# Fitting a helical minibinder to a DUF3299 protein

How can a bundle of stiff helices fit a surface made mostly of loops? This site mixes prolines, aliphatic side chains and tryptophans with polar groups, so a binder has to cover nonpolar patches without cutting charges off from water. The target is a DUF3299 domain-containing protein from Alphaproteobacteria, and the binder has 76 residues in three helices.

Target sequence: MTPHPSRRAFMAFAAATLVPSAMPGRALASPYREITWQDLIPKGVPYGEIIGPGQIDAVNDTWVPEYDDNASKVNTRLDGKPVKLPGYIIPFDVTSDGVTSFMLVPYVGACIHTPPPPPNQLVFVTTEKPWPSESMWDAVWVSGRLSAKSMSTQIADVGYQIAAEKIEVYKWD

Starting binder: SYKQYGLYIIKKAAELFVEKVKETPSKEDKEKIREIYSLWAEKTLERAKESGDEDLTRKAERILDKAAEKIDEYIQ

Predicted starting complex, target first:
């Protein structure tokens, strides 16, 4: 059961209709496959669950959960593919010119008052063109080549990486 | 609890801002990052307040204020 009182979760995915090019002898295609957060879970693998206390830091009153084995399983069929994924930004590296790396998450307010997403529902994003800091709280589309290679970051273990080629504000119309 | 994980994430993200200011050589750029931090912290605290949990909100505010103090020390 994924429904939670989150008002702006990306749990539902709207399919976009592609418009063909008029150029003769050439198929029109977006270079990026639009994917969902569910596509990041391998077929037949359940959504990851918290199974234990993990790491409790009583001094700082913080907690990092322990997940089941499903939580870190990645969809290797997407490895190296050009994809487009919508989500929200948790900033990692913020310069005076904008955000240059961040964690992409599936819903607003992730990790404050909603269940923490498991690693295969987290994407570490880098961008050579800094994303404007004033748009850091907007939902975004991130387009780029997906790496289905887990990594540890200063904040969380993430199942995926994207070197962003394009970032756009997500419009809700 | 989810709330303690939320405080962990807030703390780690705020620490990344502190480190970025520390490693940034230009005072002008440090000040720009400080301004970005203020906006980020304001919105983060707003999210914590939406929970209706005063203890969570107070702890989040404490974390955010402590990072702001560290940032201000590096700016001078």

All structures here are computed, and the effect of each sequence change is inferred from those models rather than measured. Every mutant is built from, and compared with, the best binder so far, called the baseline.

## 1. E50N

With E50N, association with the target is predicted to deteriorate. Neither Glu50 nor Asn50, on binder helix 2, makes a lasting contact. Elsewhere, binder Trp40 and Arg47 lose target Trp137, while binder Ile36 reaches target Met136 and Arg47 reaches target Val108. The lost charge may matter indirectly.

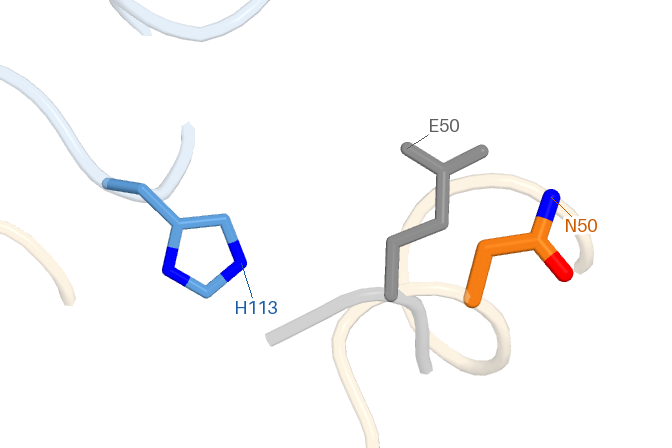
E50N near target His113, with the old side chain gray, the new one orange and target residues blue. Throughout, dashed lines are the polar contacts of just the one model drawn; the description keeps to bonds found in a majority of the models.

## 2. K43F

What K43F does to predicted binding is reduce it sharply. Binder Lys43, on helix 2, rests against target Trp137, and the mutant has no reliable placement. Lysine can lay its flexible chain along an indole while keeping its charge wet, which a rigid phenyl ring cannot imitate.

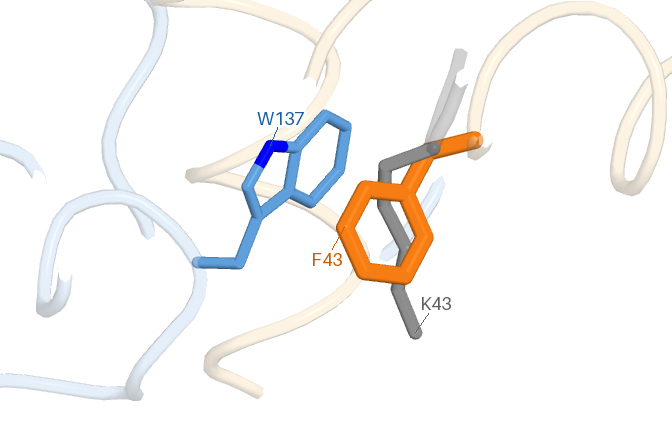
K43F, overlaid on the baseline pose, with target Trp137.

## 3. L7N, K12Q, K20F

Together, L7N, K12Q and K20F greatly weaken modelled binding, leaving the pose uncertain. On binder helix 1, Leu7 grazes target Asp61 and Thr62, Lys12 lies against target Ile155, and Lys20 forms a salt bridge with target Asp93. Phenylalanine cannot keep that bridge, a plausible cost, though no edit is tested alone.

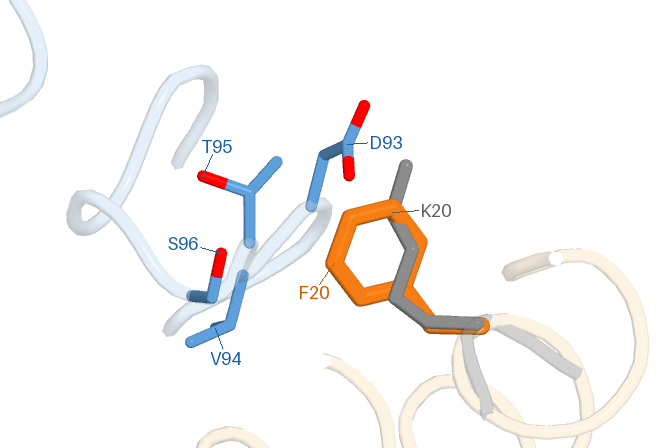
K20F, overlaid on the baseline pose, with target Asp93, Val94, Thr95 and Ser96.

## 4. Y5P, K11Y, S51R

With Y5P, K11Y and S51R, computed association deteriorates severely, and no dependable pose emerges. In the baseline, binder Tyr5 meets target Pro65 and Pro116, binder Lys11 meets target Asn60, and binder Ser51 meets target His113. Aromatic rings stack well on prolines, so losing Tyr5 is one suspect.

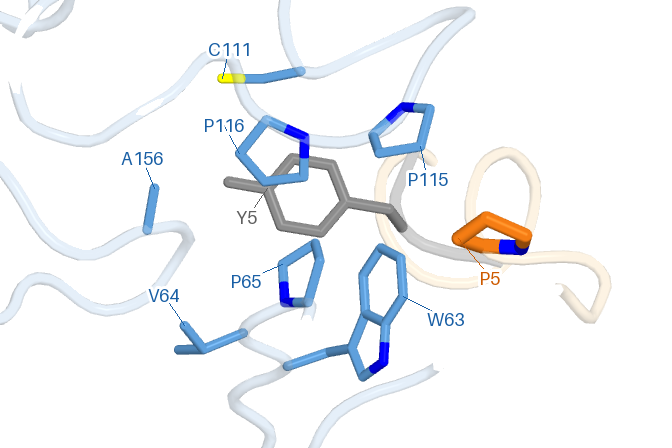
Y5P among target Trp63, Val64, Pro65 and Pro116.

## 5. W40Y

The W40Y mutant is predicted to bind less well than the baseline. Trp40, on binder helix 2, spans target Pro91, Met136 and Trp137. Tyrosine keeps the proline and tryptophan but loses the methionine, while binder Arg47 picks up target Val108. The smaller ring probably covers too little of this nonpolar patch.

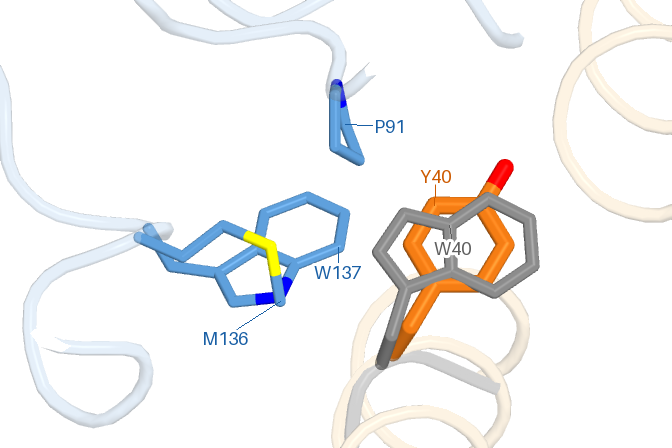
W40Y with target Pro91, Met136 and Trp137.

## 6. Y5K, D29L, L56Q

What Y5K, D29L and L56Q do to expected binding is weaken it drastically, with no trustworthy pose left. Binder Asp29 and Leu56 only brush target Ser96 and Ile112, respectively. Binder Tyr5 has more to lose against the target's prolines, and its removal again accompanies a steep decline, though again alongside other edits.

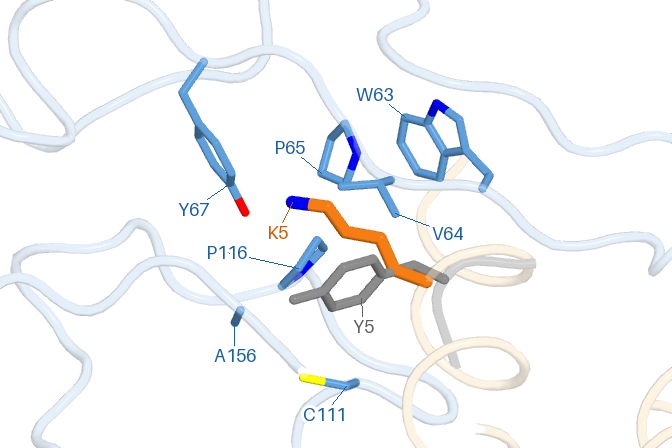
Y5K, overlaid on the baseline pose, with target Trp63, Pro65 and Pro116.

## 7. I9K, D29Y, K43E

With I9K, D29Y and K43E, predicted association falls steeply, and the binder cannot be placed with confidence. Lysine at binder position 9 may bury a charge where isoleucine meets target Ile90. The mutant also changes binder Asp29, near target Ser96, and reverses the charge of binder Lys43 beside target Trp137, so the blame cannot be divided.

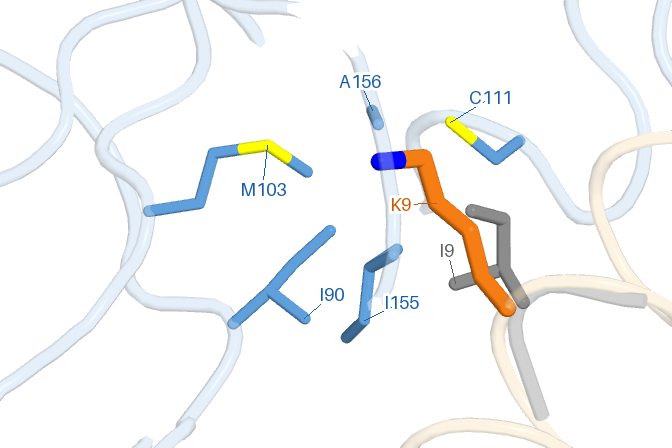
I9K, overlaid on the baseline pose, with target Ile90, Met103 and Ile155.

## 8. I9V, I33T, R47E

What the I9V, I33T and R47E mutant does to modelled binding is reduce it. Binder position 9 trades target Ile90 for Cys111 and Ile155, while binder Thr33 only skims target Val94. Binder position 47 leaves target Trp137 for Val108, Ile112 and a backbone-mediated hydrogen bond with His113.

Binder Tyr8 also loses its hydrogen bond to the backbone of target Ile155, and binder Ile36 loses target Val94. The new contacts apparently fail to compensate.

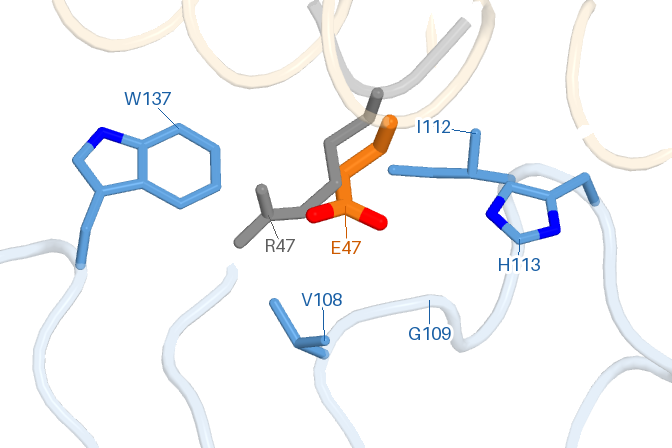
R47E with target Val108, Ile112, His113 and Trp137.

## 9. K11R, V18A, K66E

K11R, V18A and K66E together strengthen predicted binding, and this mutant becomes the baseline. Binder Arg11 lies against target Asn60 just as lysine does, and binder positions 18 and 66 have no persistent target contact. Binder Arg47 moves from target Trp137 to Val108, and binder Gln4 stops packing against target Asp61. These contacts do not explain the gain.

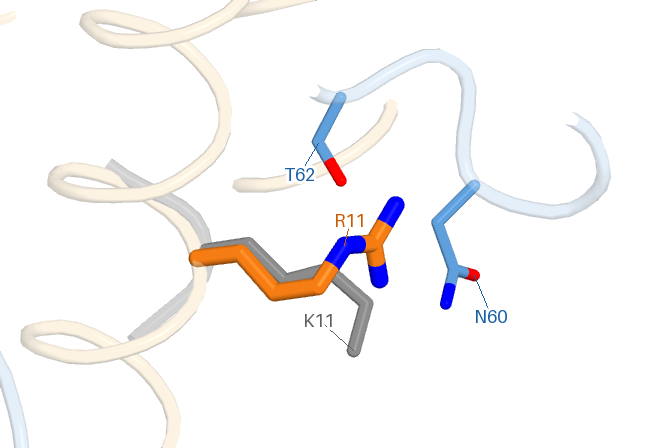
K11R beside target Asn60 and Thr62.

## 10. L16M, L39F, E50H

With L16M, L39F and E50H, computed association deteriorates markedly, and the binder shifts. Binder Leu16 sits among target Phe92, Gln154 and Ile155, whereas methionine lies along the target strand from Pro91 to Val94. Binder Phe39 makes only glancing contacts, and His50 drops the hydrogen bond that binder Glu50 makes to target His113 in this baseline. Binder Gln4 and Tyr5 also lose packing, suggesting a disturbance that spreads along helix 1.

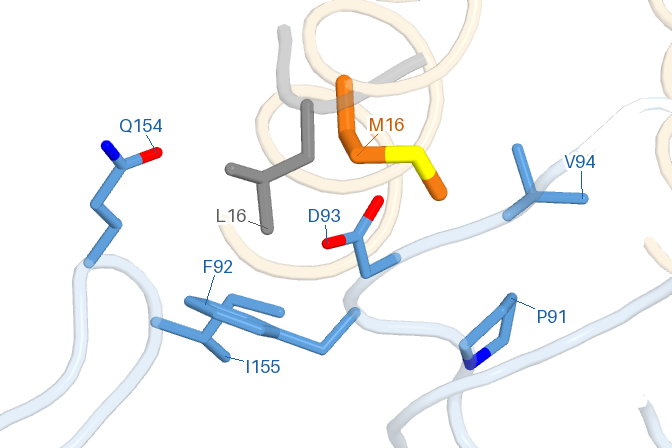
L16M with target Pro91, Phe92, Val94 and Ile155.

## 11. L7F, L16V, I33V

The L7F, L16V and I33V mutant is predicted to bind far more weakly, and its position is unresolved. Shorter valines may leave gaps where binder Leu16 meets target Phe92 and binder Ile33 meets target Thr95 and Ser96. Binder Phe7 meanwhile adds bulk near target Asp61 and Thr62. Any of these could contribute.

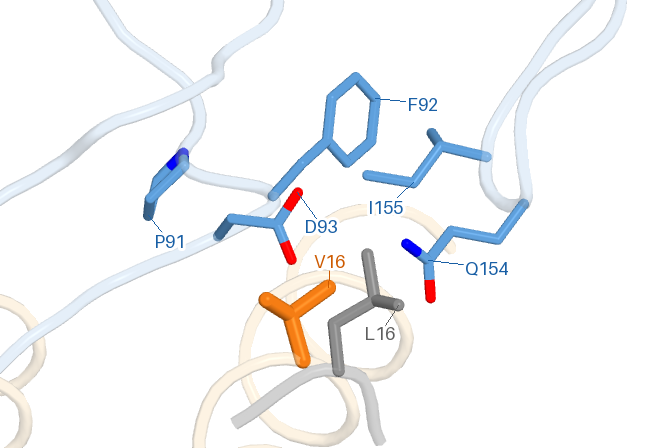
L16V with target Phe92, Gln154 and Ile155.

## 12. E50D

What E50D does to predicted binding is leave it about as is, so the baseline stays. Binder Glu50 hydrogen-bonds to target His113, which the shorter aspartate hardly reaches. Set beside the earlier asparagine result, this suggests that the negative charge matters more than that bond.

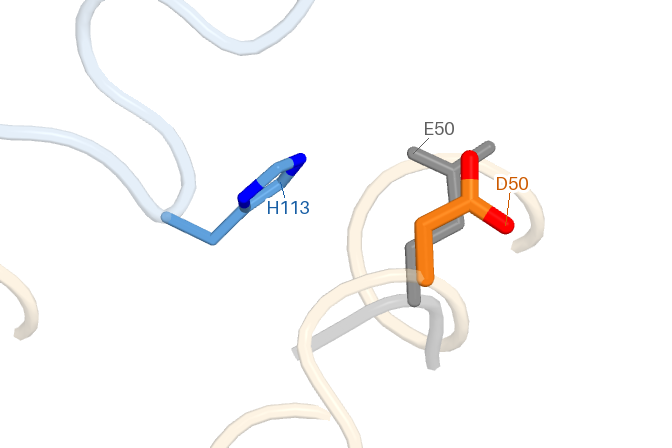
E50D near target His113.

## 13. G6P, R11L, L39R

With G6P, R11L and L39R, modelled association suffers badly, and the pose moves. Binder Pro6 presses against target Ile112 and Thr114, binder Leu11 retains target Asn60, and binder Arg39 hydrogen-bonds to target Ser133. However, binder Tyr2 loses target Thr114 and Pro115, and binder Gln4 loses its hydrogen bond to target Asp61. Proline lacks a backbone amide hydrogen and may distort helix 1.

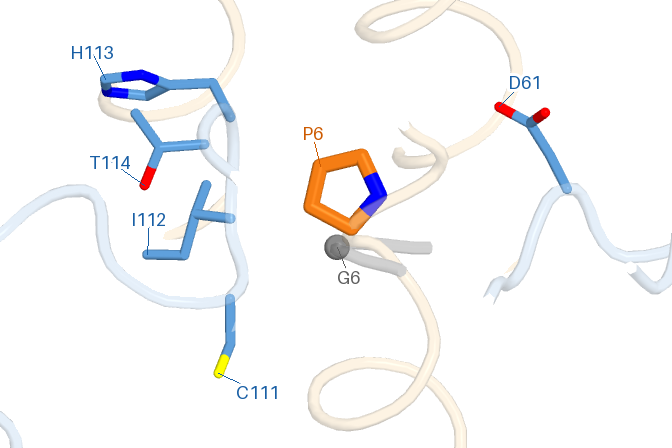
G6P with target Cys111, Ile112 and Thr114.

## 14. L39R

What L39R alone does to predicted binding is improve it, and the edit is carried forward. On binder helix 2, Leu39 scarcely reaches target Trp137, whereas arginine packs against it. A long chain ending in a flat cation plausibly suits the indole ring. The previous mutant's decline therefore probably comes from G6P, R11L or the combination.

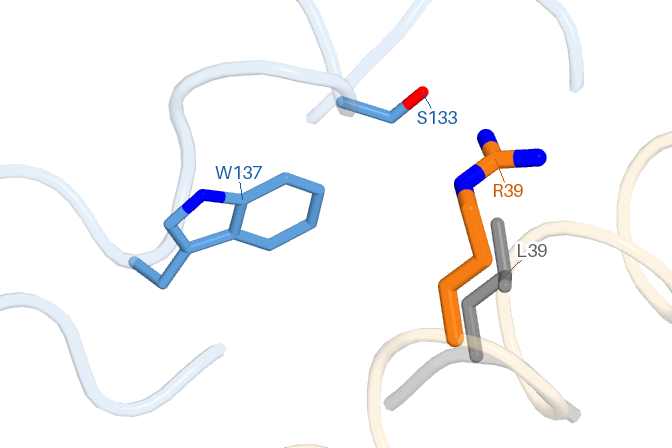
L39R with target Ser133 and Trp137.

## 15. A13V, R47F, L56F

A13V, R47F and L56F strengthen computed binding, and all three enter the baseline. Binder Val13 settles on target Pro91, which alanine only grazes. Binder Phe47 keeps target Val108 and Ile112 and adds Trp137, giving up a backbone-mediated hydrogen bond with His113. Phe56, on binder helix 3, turns faint contact with target Ile112 and His113 into packing.

Binder Tyr5 and Lys12 gain hydrogen bonds to the target backbone at Pro53 and Asn60, respectively, though binder Leu16 loses target Ile155. Fuller nonpolar coverage is a likely explanation, but the credit belongs to the set.

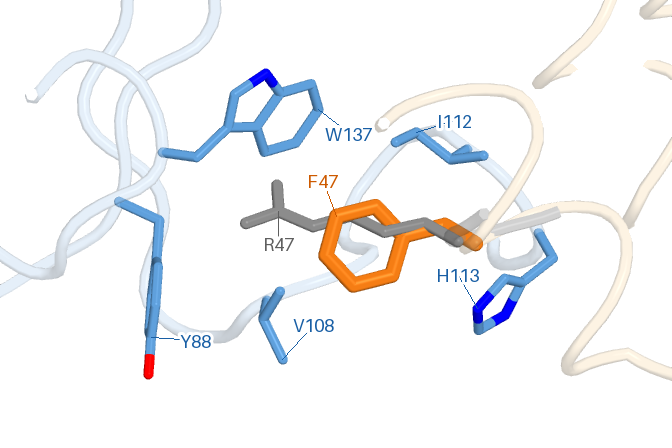
R47F with target Val108, Ile112, His113 and Trp137.

## 16. Y5W, D29K, E66K

With Y5W, D29K and E66K, predicted association seems to hold, and the baseline is retained. Binder Trp5 preserves tyrosine's hydrogen bond to the backbone of target Pro53 and much of its packing, exchanging target Pro115 for Ile50 and Pro116. Binder Lys29 touches target Ser96 without aspartate's hydrogen bond, and binder position 66 still lacks a stable contact. Either large aromatic appears acceptable at position 5.

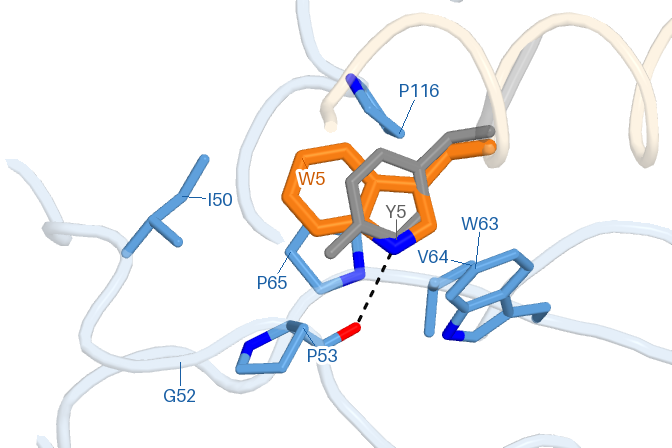
Y5W with target Ile50, Pro53, Trp63, Pro65 and Pro116.

## 17. K3S, G6W, D29Q

What K3S, G6W and D29Q do to expected binding is essentially nothing, so they are not kept. The pose nevertheless shifts. Binder Trp6 reaches target Tyr107, Val108, Gly109 and Ile112, and binder position 3 moves from target His113 to Ile112. Binder Tyr2 gains contacts, but binder Gln29 and Tyr5 lack the baseline's hydrogen bonds to target Ser96 and Pro53. Gains and losses may cancel.

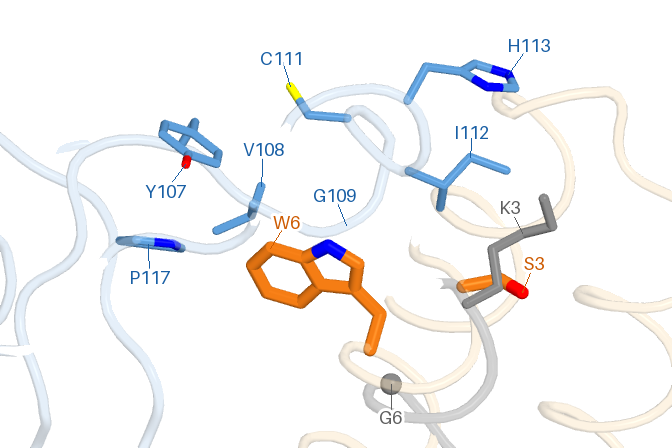
G6W and K3S with target Tyr107, Val108, Ile112 and His113.

## The resulting design

The best design is mutant 15, which carries K11R, A13V, V18A, L39R, R47F, L56F and K66E. It is predicted to bind far better than the start, with a confidently modelled interface.

Final binder: SYKQYGLYIIRKVAELFAEKVKETPSKEDKEKIREIYSRWAEKTLEFAKESGDEDFTRKAERILDEAAEKIDEYIQ

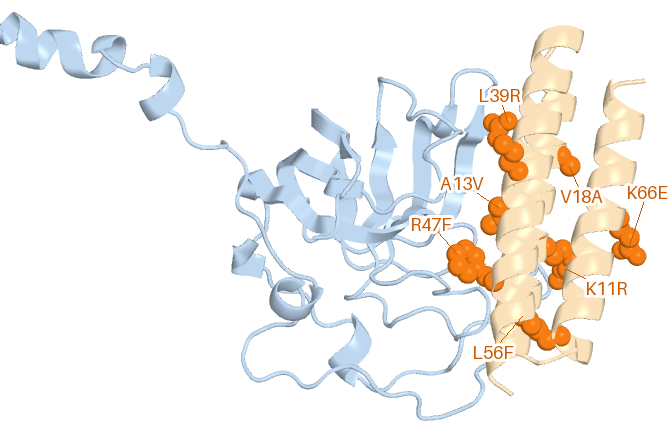
The whole final complex, with the target pale blue, the binder pale orange and side chains that differ from the start as orange spheres.

## What this target wants

The predictions favor broad nonpolar coverage with polar partners at its edges. On binder helix 1, that means tyrosine or tryptophan at position 5 among the target's prolines, with Tyr8 against target Trp63. Aliphatic side chains at binder positions 9, 13 and 16 meet target Ile155, Pro91 and Phe92, respectively, and binder Lys20 pairs with target Asp93.

The clearest evidence, from single edits, surrounds target Trp137, where the models prefer binder Arg39, Trp40 and Lys43: a large indole flanked by long cations. Nearby, they favor an acid at binder position 50 and, as part of a set, phenylalanines at 47 and 56 against target Ile112.

The predictions argue against shrinking binder Trp40, putting phenylalanine at 43 or neutralizing 50. More tentatively, since these edits come in groups, they discourage proline early in helix 1, a charge at position 9, and replacing Leu16 or Lys20.